# Fitting a minibinder to a Y-family DNA polymerase

An exposed beta sheet asks two things of a binder: hydrogen-bond partners for the backbone along its edge, and well-fitting side chains for the mix of oily and polar groups on its face. Here the target is a Y-family DNA polymerase protein from an unclassified Pseudonocardia, possibly a single domain, and the binder has 66 residues. All structures and binding changes below are computed, and none has been measured.

Target sequence: MPPDPVPVRLLAADGTEVHPAAPDLLDGIPHRVAGGAPDREVTGWAGPWPVHTRWWAPDGPGPAVRLQVVLADGAALLLVHRGGRWEVTGVYD

Starting binder: MHISYKEAKKKYPELAKEVDEKVKKAPPEHKKAAKALYKIFLIEFAETGDEELLDMIKNGGPINFR

This is the structural model for those sequences.
Amino acid sequence: MPPDPVPVRLLAADGTEVHPAAPDLLDGIPHRVAGGAPDREVTGWAGPWPVHTRWWAPDGPGPAVRLQVVLADGAALLLVHRGGRWEVTGVYD
Amino acid sequence: MHISYKEAKKKYPELAKEVDEKVKKAPPEHKKAAKALYKIFLIEFAETGDEELLDMIKNGGPINFR
């Protein structure tokens, strides 16, 4: 049983939240990841792109998009946006 | 726990060459971030088999930098 995803906020430079405008487009430029801990600066990102795992099925998890972010402290995160919020589903290096 | 980049390269050496090529083409000021992002594409592909990640490696993906 994998651990629960950790909710986070993706923030633009002005502190507004960044969300997908479309499955392949963000509505702003990510600068920070905030959530329960000190804010972490974003230096790069890949995506978003749609999650294709049974999104169409009535009993499936519903539509979602993925985003990878690289942080200034050397970590990289895999984020999934579902239901209006981002969650960390992977942490790398 | 995810597999290491070394293990992912061993599993998919041709894709690792693609990763190296994409990182080489990145602007110098962004090579560190590009390297991190492409390494994760390969690791995630090696773990999951997600065809979208394969496409990102081969076609350059939608990668952005500050």
């Amino acid at each position: 049983m994998p651990p629960d995803p950790v909710p986070v906020r993706l923030l633009a430079a002005d502190g507004t939240e960044v969300h997908p405008a479309a499955p392949d487009l963000l509505d702003g430029i990510p600068h920070r990841v905030a959530g329960g801990a000190p804010d972490r600066e974003v230096t790069g990102w890949a995506g978003p792109w749609p999650v294709h795992t049974r999104w169409w099925a009535p009993d499936g998890p519903g539509p979602a998009v993925r985003l990878q972010v690289v942080l200034a402290d050397g970590a990289a995160l895999l984020l999934v946006h579902r239901g209006g919020r981002w969650e960390v589903t992977g942490v790398y290096d | 726990m995810h597999i290491s980049y070394k293990e992912a390269k061993k599993k998919y050496p041709e894709l690792a060459k693609e990763v190296d090529e994409k990182v080489k083409k990145a602007p110098p000021e962004h090579k560190k971030a590009a390297k991190a992002l492409y390494k994760i594409f390969l690791i995630e592909f090696a773990e999951t088999g997600d065809e979208e990640l394969l496409d990102m490696i081969k076609n350059g993906g939608p990668i952005n930098f500050r």

Initially, the binder's third helix lies across target Trp45, Gln68, Val70 and Tyr92, and its fourth covers target Trp49. Its tail pairs backbone to backbone with target Thr43, Trp45 and Gly47.

## Round 1

Aspartate in place of Ala36, glutamate in place of Asp50 and serine in place of Arg66 leave the binder, by prediction, neither tighter nor looser than the start.

Binder Glu50 preserves a salt bridge to target Arg66, while binder Asp36 only grazes target Val70. In the tail, Ser66 gives up target His31 and Glu41 but adds a hydrogen bond to the backbone of target Pro30. Gains and losses may cancel. The starting design stays.

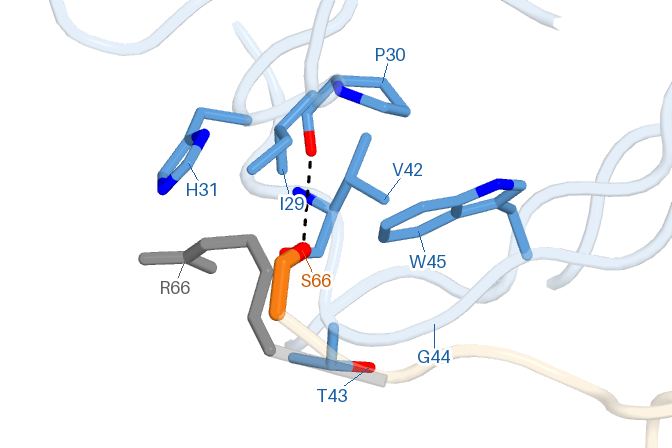
Serine (orange) in place of binder Arg66 (gray), with target residues including Pro30, His31 and Val42 in blue. Here and below, any dashes link polar atoms that lie close in one sampled model; the text goes by what most predictions agree on, which may be fewer bonds.

## Round 2

The binder bearing phenylalanine in place of Met56 and histidine in place of Asn64 is predicted to stick far better than the start.

Position 56, on the fourth helix, still rests against target Trp49. Position 64, in the tail's strand, keeps its backbone bond and packing with target Trp45. Aromatic rings may fit these tryptophans more snugly, though their contributions cannot be separated. Both replacements are carried forward.

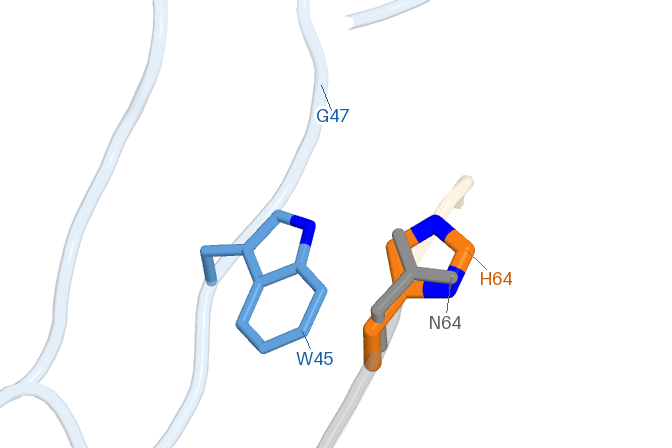
Histidine in place of binder Asn64, with target Trp45 and Gly47.

## Round 3

With threonine in place of Phe41 and asparagine in place of Arg66, the computed verdict is that binding worsens against the best design so far.

On the third helix, Thr41 trades packing against target Ala46 and Gln68 for a hydrogen bond to the latter. Binder Asn66 gains a bond to target Pro30's backbone but loses the salt bridge to target Glu41. The new bonds may not repay the lost ring. Neither replacement is kept.

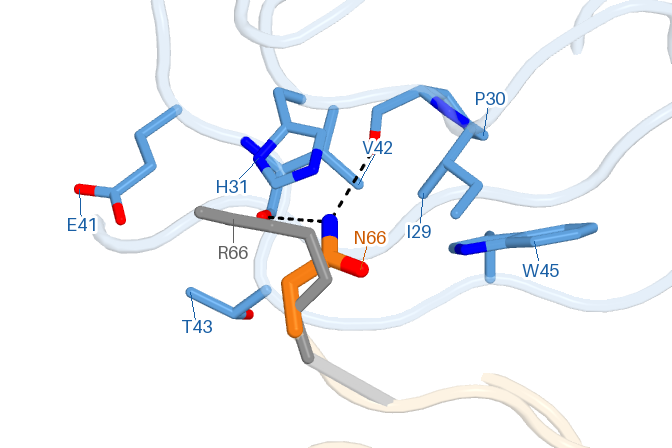
Asparagine in place of binder Arg66, with target Pro30, His31 and Glu41.

## Round 4

Tryptophan in place of both Glu44 and Phe56, with leucine in place of Ile63, is modelled as strongly affinity-reducing.

Binder Trp44 spreads from target Gln68 to Tyr92 but forfeits glutamate's hydrogen bond to that tyrosine. Binder Trp56 and Leu63 both meet target Ala46, while binder Ile40 loses target Gln68. The bulky rings may disturb their neighbours, so broader contact need not mean a better fit. All three are dropped.

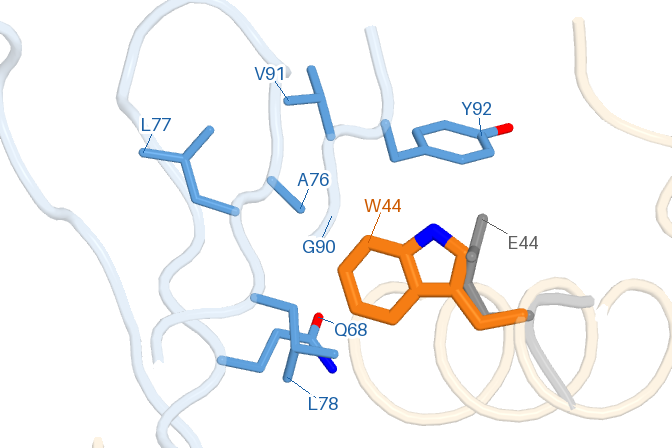
Tryptophan in place of binder Glu44, with the old binder overlaid on the new pose, near target Gln68, Leu78 and Tyr92.

## Round 5

Threonine in place of Ala33 and arginine in place of Glu44 are expected to make the binder tighter than the best design so far.

On the third helix, Ala33 hardly reached target Val70. Threonine settles against target Gly44 and Val70 and hydrogen-bonds to target Thr43, suiting a partly polar patch. Binder Arg44 retains contact with target Leu78 but loses the bond to target Tyr92 and approaches the like-charged target Arg66, a possible cost. Both are kept.

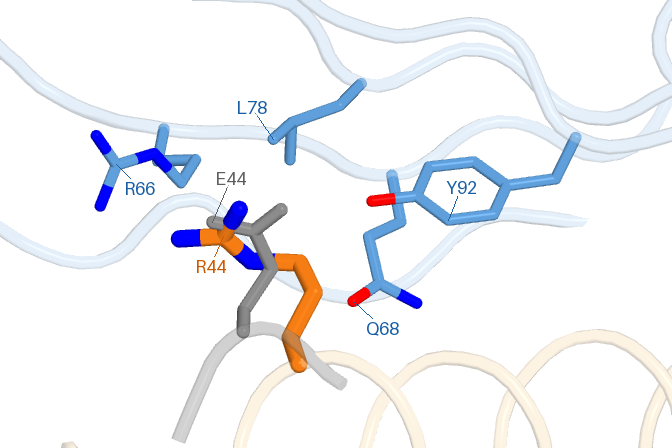
Arginine in place of binder Glu44, with target Arg66, Leu78 and Tyr92.

## Round 6

The binder with isoleucine in place of both His2 and His64 is predicted to stick far worse than the best design so far.

These histidines lay against target Tyr92 and Trp45, respectively. Flat rings may suit those aromatic partners, but the variant cannot be placed reliably, so no new contacts explain the result. Both histidines stay.

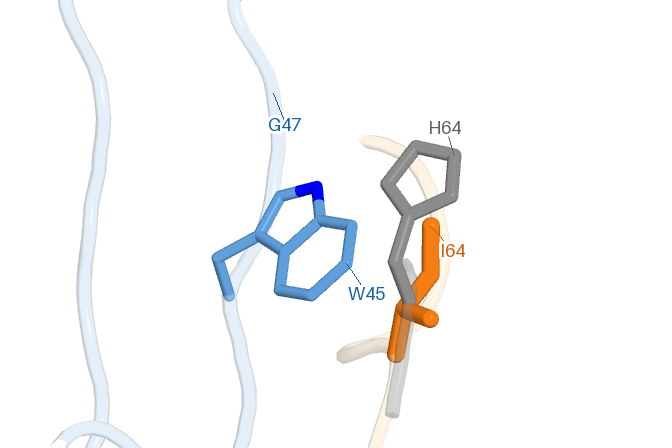
Isoleucine in place of binder His64, with target Trp45 and Gly47.

## Round 7

For tyrosine in place of Phe56 and leucine in place of Pro62, the predicted verdict is weaker binding.

Binder Tyr56 adds a hydrogen bond to target Trp49. Leu62, in the loop before the binder's strand, reaches the same tryptophan and keeps the backbone bond to target Gly47. These gains do not explain the decline, though losing proline's rigidity might. The pair is set aside.

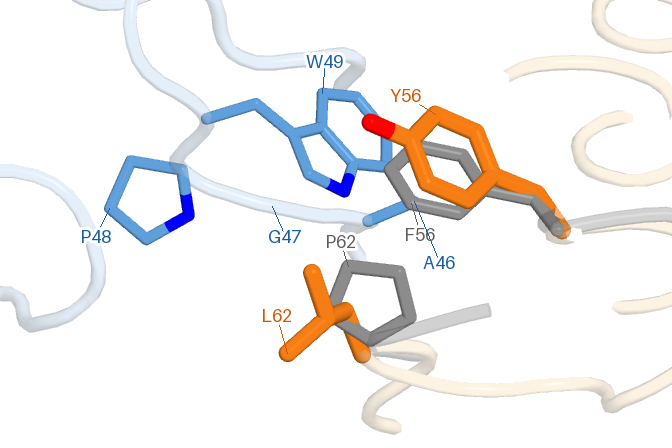
Leucine in place of binder Pro62 and tyrosine in place of binder Phe56, with target Gly47 and Trp49.

## Round 8

Alanine in place of Leu53, tryptophan in place of Phe56 and arginine in place of Pro62 are together computed to be strongly affinity-reducing.

Binder Ala53 loses leucine's faint touch on target Trp49. Binder Trp56 extends onto target Ala46 and Gly47, and binder Arg62 forms a salt bridge with target Asp24. Crowding or a floppier loop could outweigh these additions. None is kept.

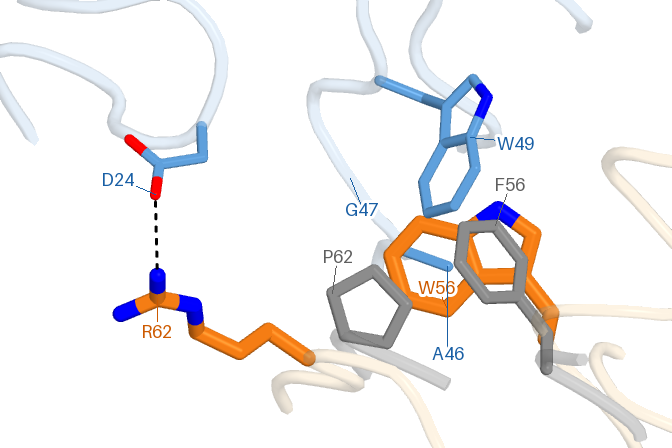
Arginine in place of binder Pro62 and tryptophan in place of binder Phe56, with target Asp24, Gly47 and Trp49.

## Round 9

Valine in place of His2, histidine in place of Thr33 and phenylalanine in place of Ala36 are expected to give a far looser binder.

Previously, binder His2 met target Tyr92, and both helix residues met target Val70. Two rings may not fit where small side chains sat, but without a trustworthy model of the complex this is conjecture. The best design so far stands.

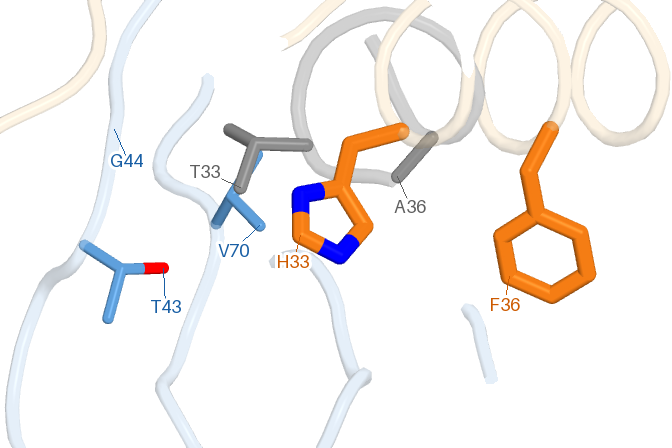
Histidine in place of binder Thr33 and phenylalanine in place of binder Ala36, with target Thr43, Gly44 and Val70.

## Round 10

The binder bearing tyrosine in place of Glu52 and leucine in place of Phe56 is predicted to stick less well than the best design so far.

Both new fourth-helix residues lean on target Trp49, which glutamate only skimmed, and binder Thr33 loses target Gly44. A ring at binder position 52 may be no substitute for one at 56. Both are discarded.

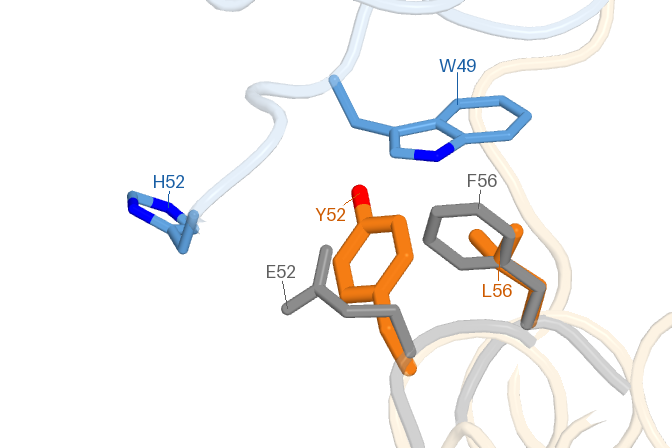
Tyrosine in place of binder Glu52 and leucine in place of binder Phe56, with target Trp49 and His52.

## Round 11

With serine in place of Thr33 and valine in place of Phe65, the computed verdict is much weaker binding.

Serine lacks the methyl group of the threonine that sat against target Gly44 and Val70. Binder Phe65 only brushed target residues 43 to 45, but might brace the binder's own strand. The new pose is too uncertain to test either explanation, and neither replacement is kept.

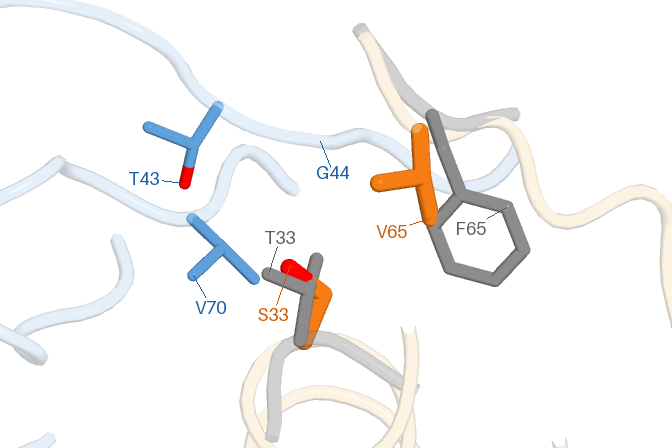
Serine in place of binder Thr33 and valine in place of binder Phe65, with target Thr43, Gly44 and Val70.

## Round 12

Isoleucine in place of Leu37 with asparagine in place of Pro62 is modelled as affinity-reducing.

On the third helix, Ile37 keeps target Trp45 and Val70 but stops packing against target Gln68, perhaps because it branches closer to the backbone. Binder Asn62 adds hydrogen bonds to the backbone of target Asp24 and Gly47, yet removes proline's constraint. The pair is dropped.

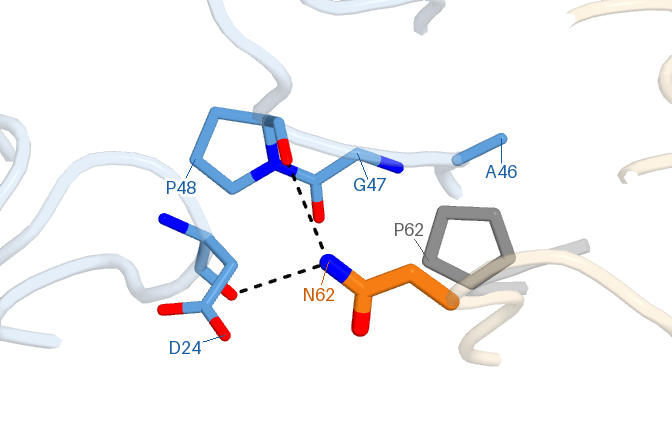
Asparagine in place of binder Pro62, with target Asp24 and Gly47.

## Round 13

Leucine in place of both His2 and Ile43, with methionine in place of Phe56, is expected to make the binder looser.

Binder Leu2 lets go of target Tyr92 as binder Leu43 moves onto it. Binder Met56 still touches target Trp49. The result fits a preference for phenylalanine there, without isolating it. The best design so far is unchanged.

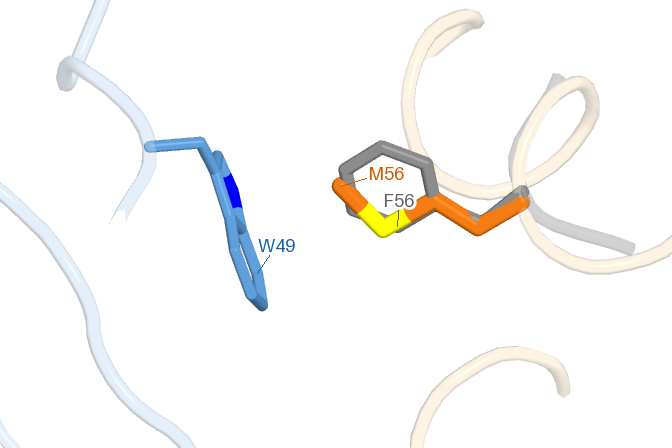
Methionine in place of binder Phe56, with target Trp49.

## Round 14

The binder bearing arginine in place of Lys35 and asparagine in place of Arg66 is predicted to stick better than the best design so far.

Third-helix position 35 makes no lasting target contact either way. Binder Asn66 gives up target His31 and Glu41, while its short amide bonds to the backbone of target Pro30 and Val42. The same replacement appeared in round 3, suggesting that the loss there came from binder Thr41 or the different background. Both replacements go forward.

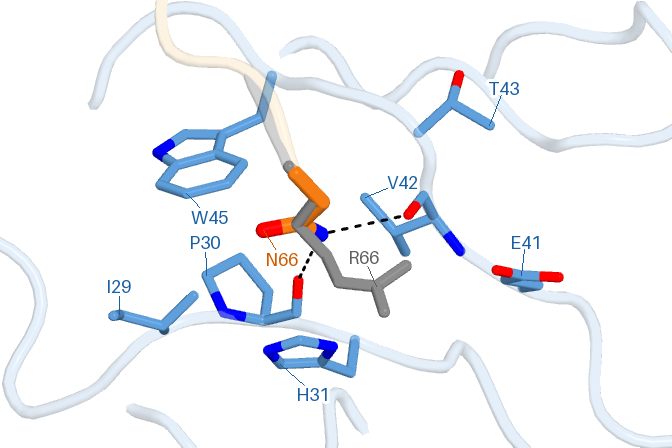
Asparagine in place of binder Arg66, with target Pro30, Val42 and Thr43.

## Round 15

For leucine in place of Lys11, glutamate in place of Ala26 and isoleucine in place of Ala36, the predicted verdict is improved binding.

Binder positions 11 and 26, in the first helix and a loop, make no consistent target contact. Binder Ile36 covers target Gly74 as well as Val70. Its larger oily surface plausibly helps, although neighbouring residues shed some contacts and the other replacements may act through the fold. All three are kept.

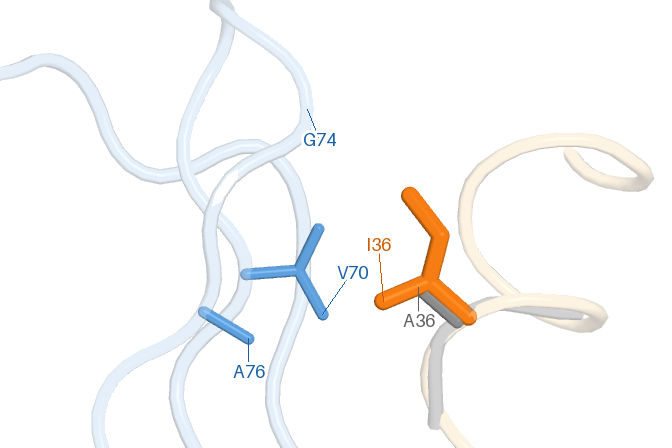
Isoleucine in place of binder Ala36, with target Val70, Gly74 and Ala76.

## Round 16

Tyrosine in place of both Ile40 and Asn66 is computed to be strongly affinity-reducing.

On the third helix, Tyr40 exchanges target Gln68 for Ala76. Binder Tyr66 gains packing around target His31 but loses the bond to target Val42's backbone. Binder His2 loses its contacts and binder Thr33 its hydrogen bond, suggesting that the rings shift the interface. Both are rejected.

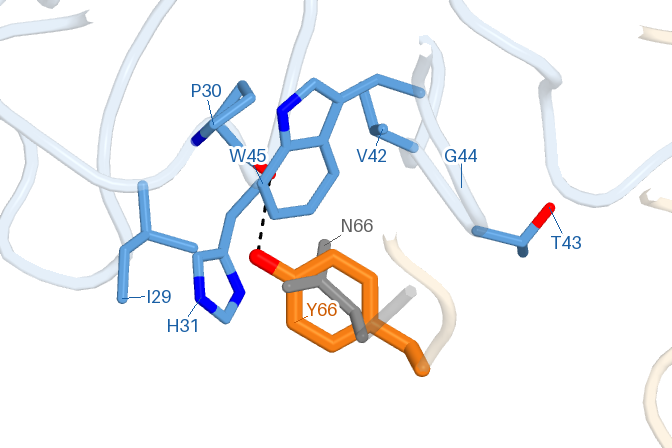
Tyrosine in place of binder Asn66, with target Ile29, His31 and Val42.

## What this target wants from a binder

The overall best design comes from round 15 and combines its replacements with those of rounds 2, 5 and 14. It is predicted to bind far better than the start, with a confidently modelled interface.

Final binder: MHISYKEAKKLYPELAKEVDEKVKKEPPEHKKTARILYKIFLIRFAETGDEELLDFIKNGGPIHFN

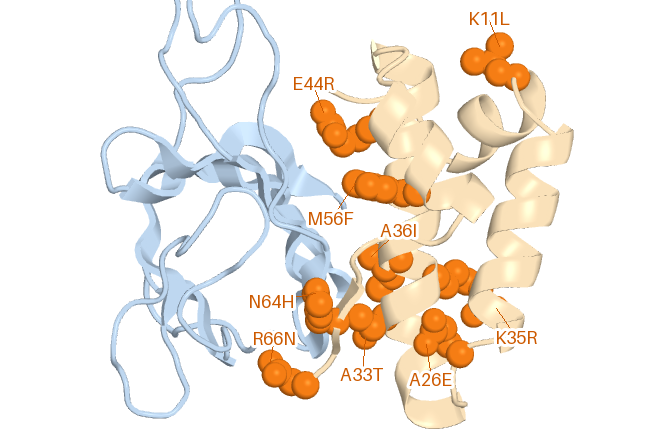
The final complex, with the target pale blue, the binder pale orange and side chains that differ from the start as orange spheres.

The predictions favor a third helix with closely fitted, mostly oily side chains. Binder Thr33 offers a hydroxyl to target Thr43, binder Ile36 and Leu37 cover target Val70, binder Ile40 spans target Gln68 and Tyr92, and binder Phe41 meets target Ala46. Binder His2 and Arg44 also rest on target Tyr92.

They also favor modest aromatic rings against the target's tryptophans, with binder Phe56 on Trp49 and binder His64 on Trp45. Along the sheet's edge, binder positions 62, 64 and 66 supply backbone pairing, with rigid proline preferred at 62 and a short polar side chain serving at 66.

The predictions argue against large rings at binder positions 33, 36, 40 and 44, and against replacing binder His2, Phe56 or Pro62. Because replacements always came in groups, these preferences are inferences. Across them, a close fit appears to matter more than extra contacts.